# Changing a minibinder against the molybdopterin synthase sulfur carrier subunit

The target is the molybdopterin synthase sulfur carrier subunit from Planctomycetaceae.

Target sequence: MNNTSTITIRLFATLREIVGQDQLTFLWHDGLTIAELKQTLLQTYPELEPQFKAIMMARNCSYCKEAQVLQPDDEIAFIPPVSGG

Starting binder sequence: DPERERLEREFAQIQREAERIRPESDEAREIYAKLVDVINEIERALRRGESLSDIRLLIRIARSMIRELQ

Folding the sequences together gives this model.
Amino acid sequence: MNNTSTITIRLFATLREIVGQDQLTFLWHDGLTIAELKQTLLQTYPELEPQFKAIMMARNCSYCKEAQVLQPDDEIAFIPPVSGG
Amino acid sequence: DPERERLEREFAQIQREAERIRPESDEAREIYAKLVDVINEIERALRRGESLSDIRLLIRIARSMIRELQ
């Protein structure tokens, strides 16, 4: 079995509508951060940019910030701010 | 559905716990604002009948944020 490590990204609310999927898989590499995940997603889905300004980010159900370094098999959740909400 | 009913009771508890939090630093206020976003997403997911797996994950996130704020 090849030892290819990945990160799972769970998307909620408007992010699902923009991306068209409930989750994405991202290849892991040593030193990978949430900031890099966000940047990669913005290259494919530029409509995410306004949502990312105040987005809630969790790693394995724990609140985290962009500098968080990731491990293989981590599950990342992105929850956008609720306008007026 | 007993699992949905249990998640609804957990959500009600989360809302009560969140109401008692008084964030006293800028960092805690920022985390609290994001907890409110998570709580609103749980309510929306329950109302829309989204998957119980999604609701369970959101509830775990909210509980973790509450522990950090207490």

All structures and binding effects here are model predictions, so experiments might show something different.

## Ile61→Glu

Ile61, in the binder's third helix, packs against the target's Met56, Ala58 and Cys61. What does glutamate do here?

Predicted affinity is far lower, and the starting sequence remains the working design. No reliable binding pose emerges, probably because burying a charge against this largely nonpolar patch is costly.

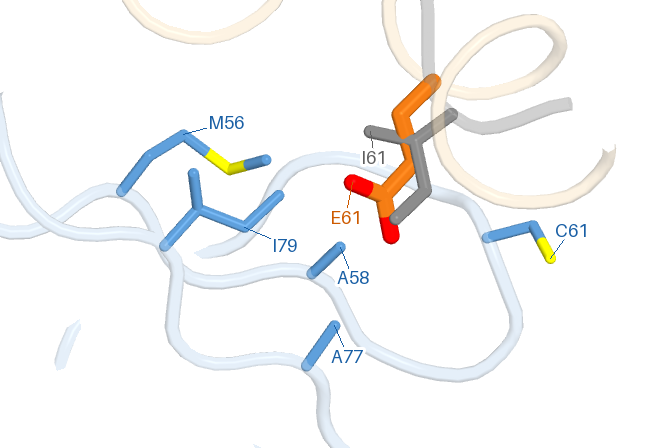
Ile61→Glu near the target's Met56, Ala58 and Cys61, with the old side chain gray, the new one orange and target residues blue. The close-ups each come from a single predicted structure, whose polar contacts are dashed; some don't hold up in repeat predictions, and the text doesn't count them.

## Ile31→Val and Met65→Arg

The binder's Ile31, in helix 2, and Met65, in helix 3, both touch the target's Tyr63, and Met65 also reaches its Met56. How does this pair of changes fare?

The design is dropped, with much lower predicted affinity. Val31 makes no consistent contact, Arg65 keeps only Tyr63, and the binder's Glu27 loses its salt bridge to the target's Lys65. This design alone cannot separate the two changes.

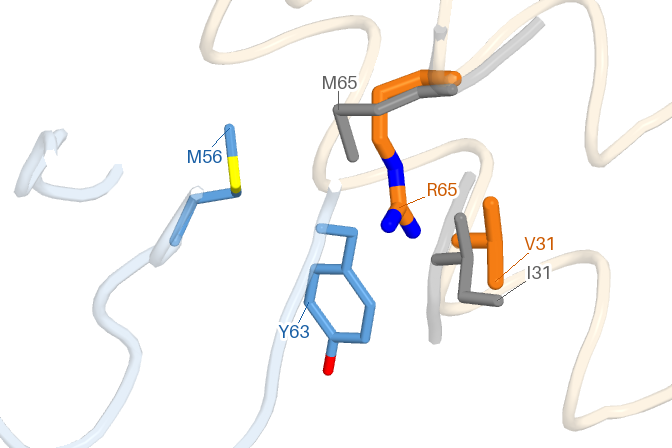
Ile31→Val and Met65→Arg beside the target's Met56 and Tyr63.

## Ile31→Val

What if the binder's Ile31, against the target's Tyr63, becomes valine on its own?

Predicted affinity is about the same, and the working design stays. Valine still reaches the ring. That points to Arg65 as the previous design's main problem, perhaps because its charge suits the nonpolar Met56 poorly.

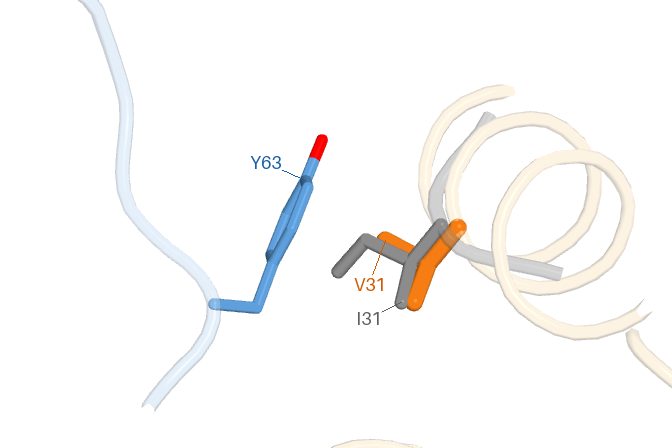
Ile31→Val beside the target's Tyr63.

## Ser64→Asn and Met65→Leu

In helix 3, Ser64 hydrogen-bonds to the backbone of the target's Cys61, while Met65 lies against the target's Met56 and Tyr63. What follows from changing both?

Predicted affinity is higher, and this becomes the working design. Both new residues preserve those contacts. The binder's Glu41 gains the target's Ile79, though the Glu27 salt bridge disappears. A snugger fit is plausible, but neither change can be credited alone.

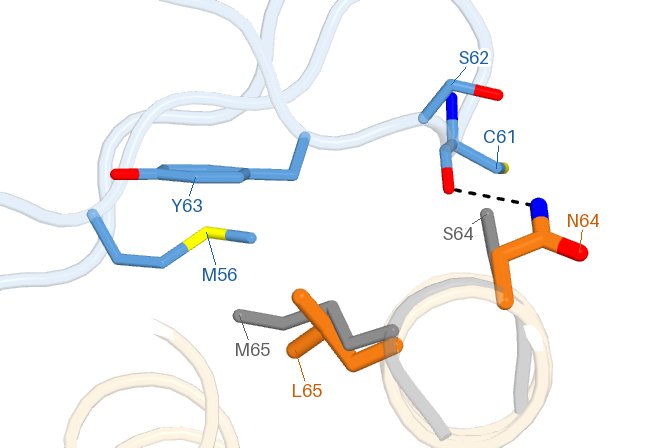
Ser64→Asn and Met65→Leu with the target's Met56, Cys61, Ser62 and Tyr63.

## Asp54→Tyr and Leu57→Asn

The binder's Asp54, in helix 3, forms salt bridges with the target's Arg10 and Arg16 and touches its Phe12. Nearby Leu57 packs against Arg10 and Phe12. What do tyrosine and asparagine bring?

They give far lower predicted affinity and are discarded. Tyr54 touches Phe12 and Arg16 and hydrogen-bonds to the target's Ala13 backbone, but both salt bridges vanish, and Asn57 only grazes the surface. Lost charge pairing and weaker packing may both contribute.

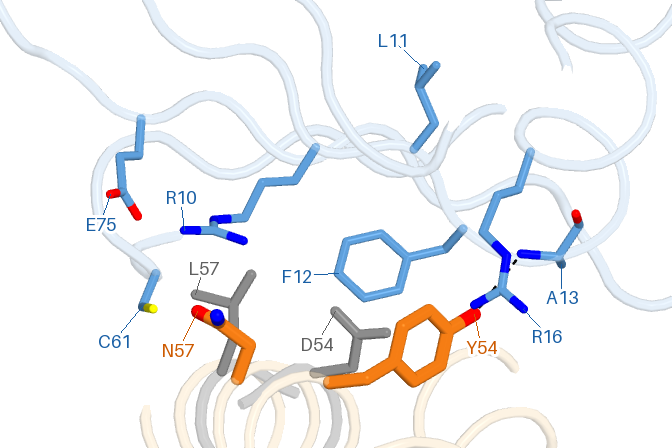
Asp54→Tyr and Leu57→Asn near the target's Arg10, Phe12, Ala13 and Arg16.

## Lys34→Val and Asp54→Glu

Lys34, in helix 2, rests on the target's Met56 and Tyr63 and hydrogen-bonds to its Ala54 backbone. The binder's Asp54 pairs with both target arginines. What is the effect of valine and glutamate?

Affinity is predicted to be much lower, so neither is kept. Val34 retains the packing without the hydrogen bond, and Glu54 bridges only to Arg16. The binder's Asp37 and Glu41 also lose contacts. Glutamate's extra length may fit poorly between the arginines, though its effect is not isolated.

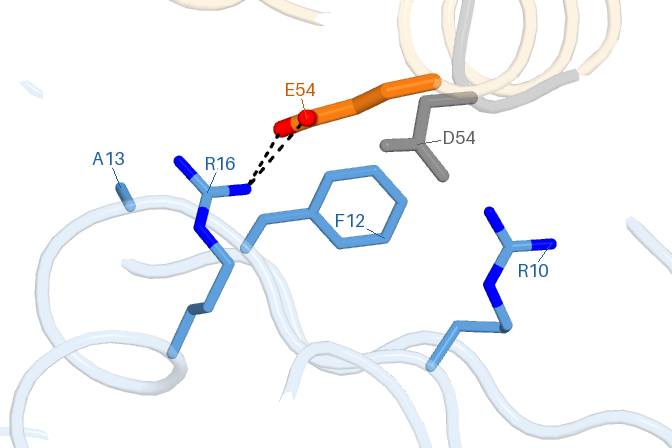
Asp54→Glu among the target's Arg10, Phe12, Ala13 and Arg16.

## Glu30→Leu and Glu41→Asp

Along helix 2, Glu30 hydrogen-bonds to the target's Tyr63, and Glu41 packs against its Phe12 and Ile79. How does the binder respond to these replacements?

Predicted affinity ends up far lower, and the working design stands. Leu30 finds no lasting contact, while Asp41 merely brushes the target's Ile79 and Pro80. The binder's Asp37 loses its contacts too. Aspartate may be too short, but the lost hydrogen bond at position 30 could also matter.

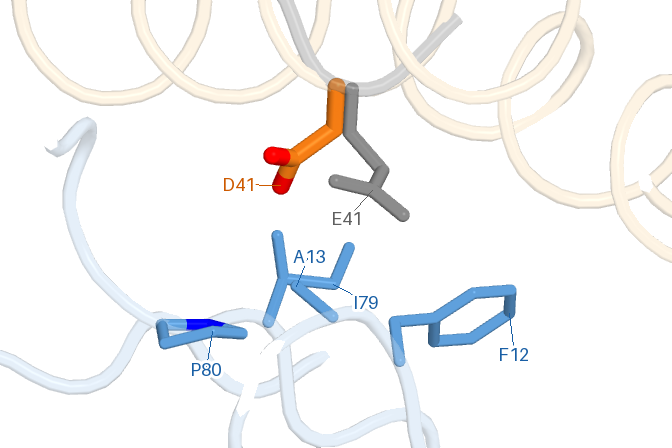
Glu41→Asp near the target's Phe12, Ile79 and Pro80.

## Lys34→Gly

The binder's Lys34 contacts the target's Ala54, Met56 and Tyr63. What happens without its side chain?

Predicted affinity hardly moves, and the change is not adopted. Glycine makes only a faint contact with Met56, so the lysine's contacts seem to add little. This casts more suspicion on the earlier Asp54→Glu, although valine at 34 could carry its own cost.

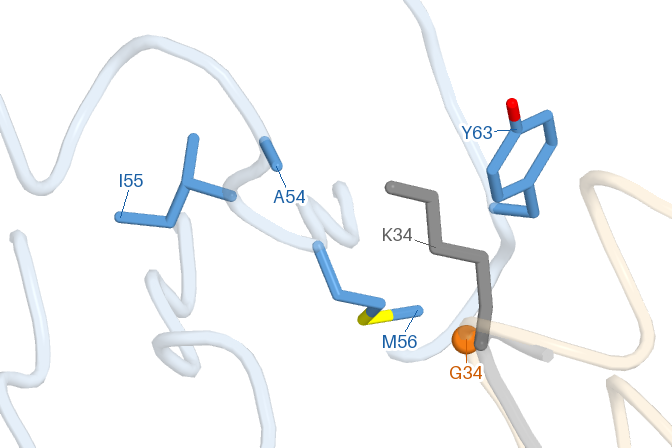
Lys34→Gly beside the target's Ala54, Ile55, Met56 and Tyr63.

## Arg60→Phe

Arg60, in helix 3, leans on the target's Cys61. How does an aromatic ring compare?

Phenylalanine gives lower predicted affinity and is set aside. It still touches Cys61, so the contacts do not explain the decline.

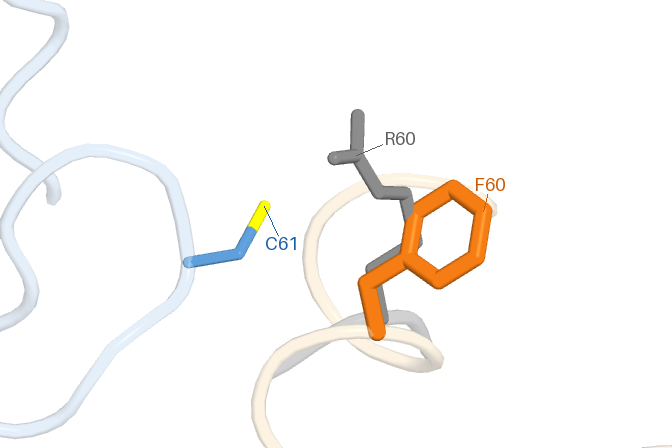
Arg60→Phe next to the target's Cys61.

## Ile31→Leu

The binder's Ile31 packs against the target's Tyr63. Does moving the side chain's branch point matter?

With predicted affinity essentially unchanged, isoleucine stays. Leucine keeps the contact, and the binder's Lys34 gains a hydrogen bond to the target's Ile55 backbone. Position 31 appears to accept several aliphatic shapes.

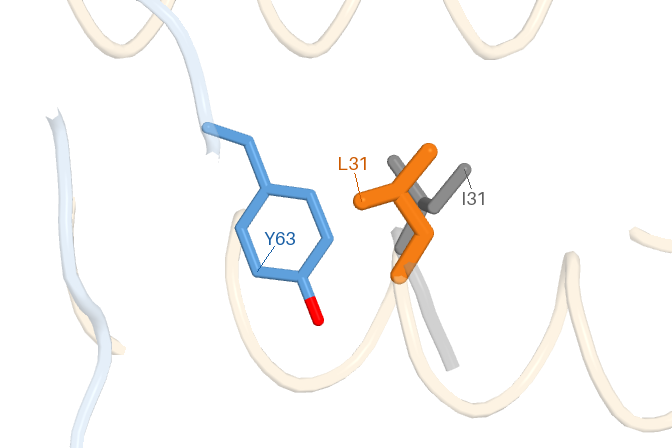
Ile31→Leu against the target's Tyr63.

## Leu57→Asp

The binder's Leu57 lies against the target's Arg10 and Phe12. What does a negative charge do there?

Predicted affinity is lower, and leucine is retained. Asp57 forms a salt bridge with Arg10 and touches the target's Cys61, but it leaves Phe12 and sits close to the target's Glu75. Lost packing and repulsion between like charges probably outweigh the new bridge.

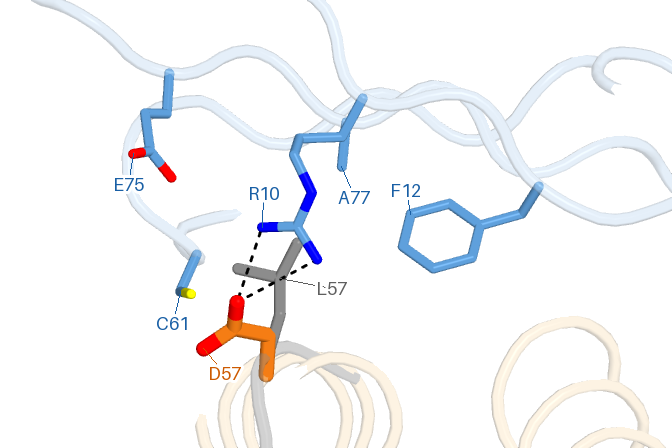
Leu57→Asp near the target's Arg10, Phe12, Cys61 and Glu75.

## Asp37→Ile

Asp37, in helix 2, touches the target's Pro81 and hydrogen-bonds to its Val82 backbone. What comes of a nonpolar replacement?

Higher predicted affinity makes this the new working design. Ile37 gives up the hydrogen bond but packs against the target's Met56, Ile79 and Pro81. The binder's Lys34 also bonds to the target's Ile55 backbone, and its Arg44 reaches the target's Ala13. Covering a hydrophobic patch is probably worth more than the lost polar contact.

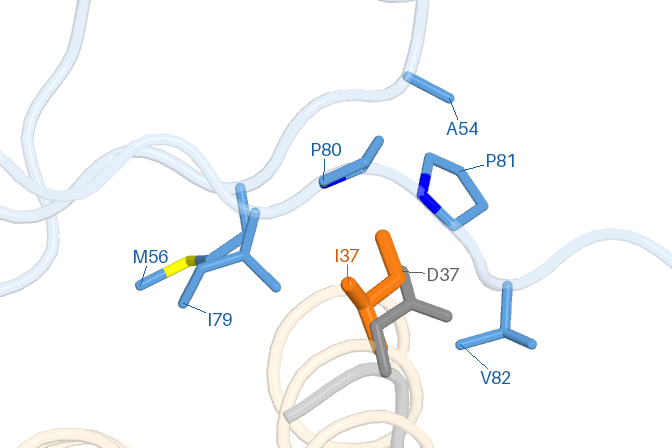
Asp37→Ile with the target's Met56, Ile79, Pro81 and Val82.

## Ile37→Leu and Leu57→Ile

The binder's Ile37 covers the target's Met56, Ile79 and Pro81, while Leu57 meets its Arg10 and Phe12. What if the two isomers trade places?

The swap leaves predicted affinity lower and is not kept. Leu37 holds its contacts and adds the target's Pro80, but Ile57 and the binder's Glu41 both lose Phe12. Uncovering that ring is a plausible cause, though either change could be responsible.

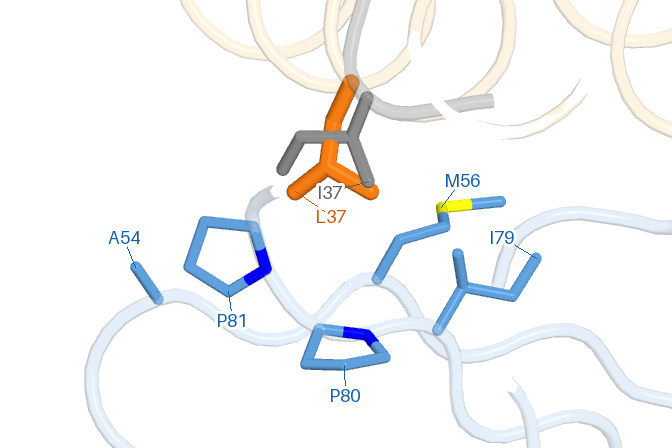
Ile37→Leu near the target's Met56, Ile79, Pro80 and Pro81.

## Ile37→Val and Asn64→Asp

Ile37 sits on the target's Met56, Ile79 and Pro81, and the binder's Asn64 hydrogen-bonds to the target's Cys61 backbone. How do valine and aspartate perform?

Predicted affinity is lower, so the working design holds. Val37 touches the same residues, whereas Asp64 loses the hydrogen bond and rests on the target's Ser62. Unlike serine or asparagine, aspartate has no side-chain donor, which may explain the result, though valine's smaller size could contribute.

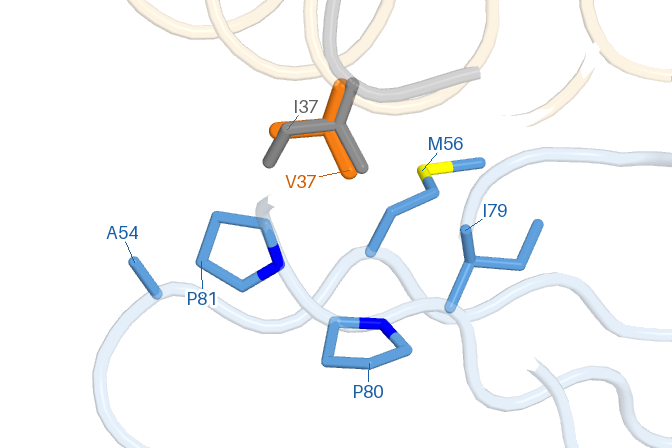
Ile37→Val near the target's Met56, Ile79 and Pro81.

## Ile61→Thr

In the working design, the binder's Ile61 touches the target's Ala58 and Cys61. What does a small polar residue do?

Predicted affinity is much the same, and the change is not carried forward. Threonine keeps only Cys61. This suggests that glutamate's earlier trouble came from its charge or length more than from losing isoleucine.

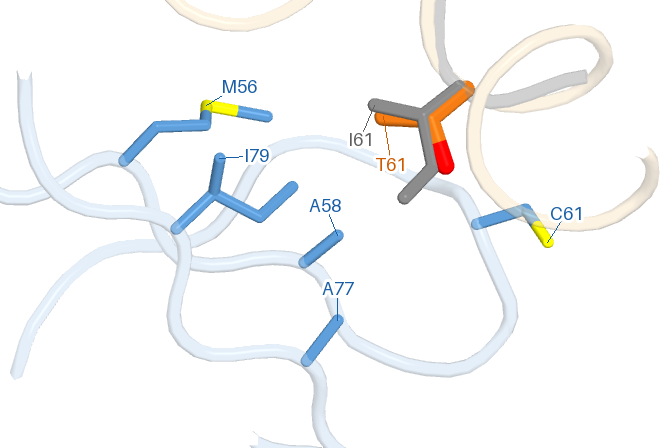
Ile61→Thr near the target's Met56, Ala58 and Cys61.

## Asn40→Phe

Asn40, in helix 2, touches the target's Val82. What difference does a large hydrophobic side chain make?

Predicted affinity stays about level, as the asparagine version remains the working design. Phenylalanine also touches only Val82, so its extra surface seems to go unused.

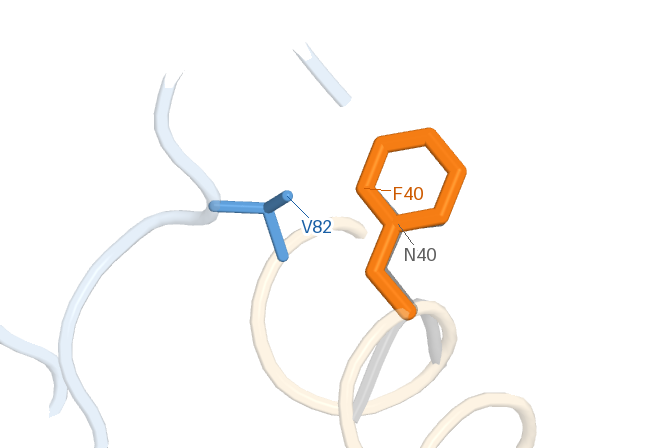
Asn40→Phe beside the target's Val82.

## What the predictions favor

The best design carries Asp37→Ile, Ser64→Asn and Met65→Leu. Its predicted affinity is far higher than the starting binder's, and its interface is modelled with confidence.

Final binder sequence: DPERERLEREFAQIQREAERIRPESDEAREIYAKLVIVINEIERALRRGESLSDIRLLIRIARNLIRELQ

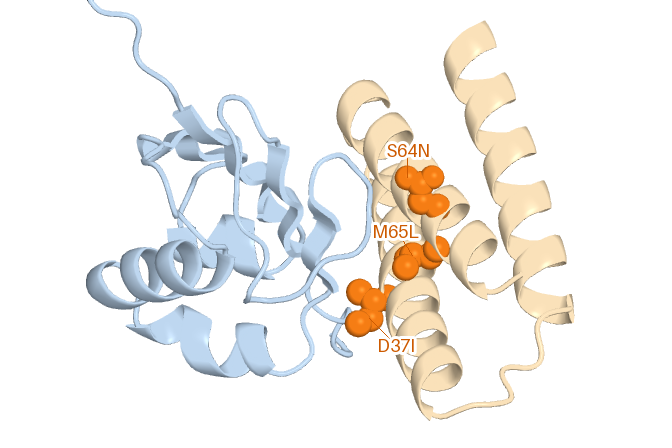
The final complex, with the target pale blue, the binder pale orange and side chains that differ from the start shown as orange spheres.

The predictions favor nonpolar packing around the target's Met56, Tyr63, Ile79 and Pro81, supplied by the binder's Ile37 and Leu65. They also favor keeping the target's Phe12 covered by Leu57 and Glu41. The binder's Val38 and Leu58 pack on this face too, but were never varied.

The preferred polar contacts are a short acid at binder position 54, pairing with the target's Arg10 and Arg16, and a hydrogen-bond donor at 64 for the target's Cys61 backbone. Evidence for these, and for Glu41, comes from paired changes. Binder positions 31, 34 and 40 look more forgiving, and 61 accepts threonine.

The models suggest avoiding acids at binder positions 57 and 61, phenylalanine at 60 and, less certainly, arginine at 65 or aspartate at 64.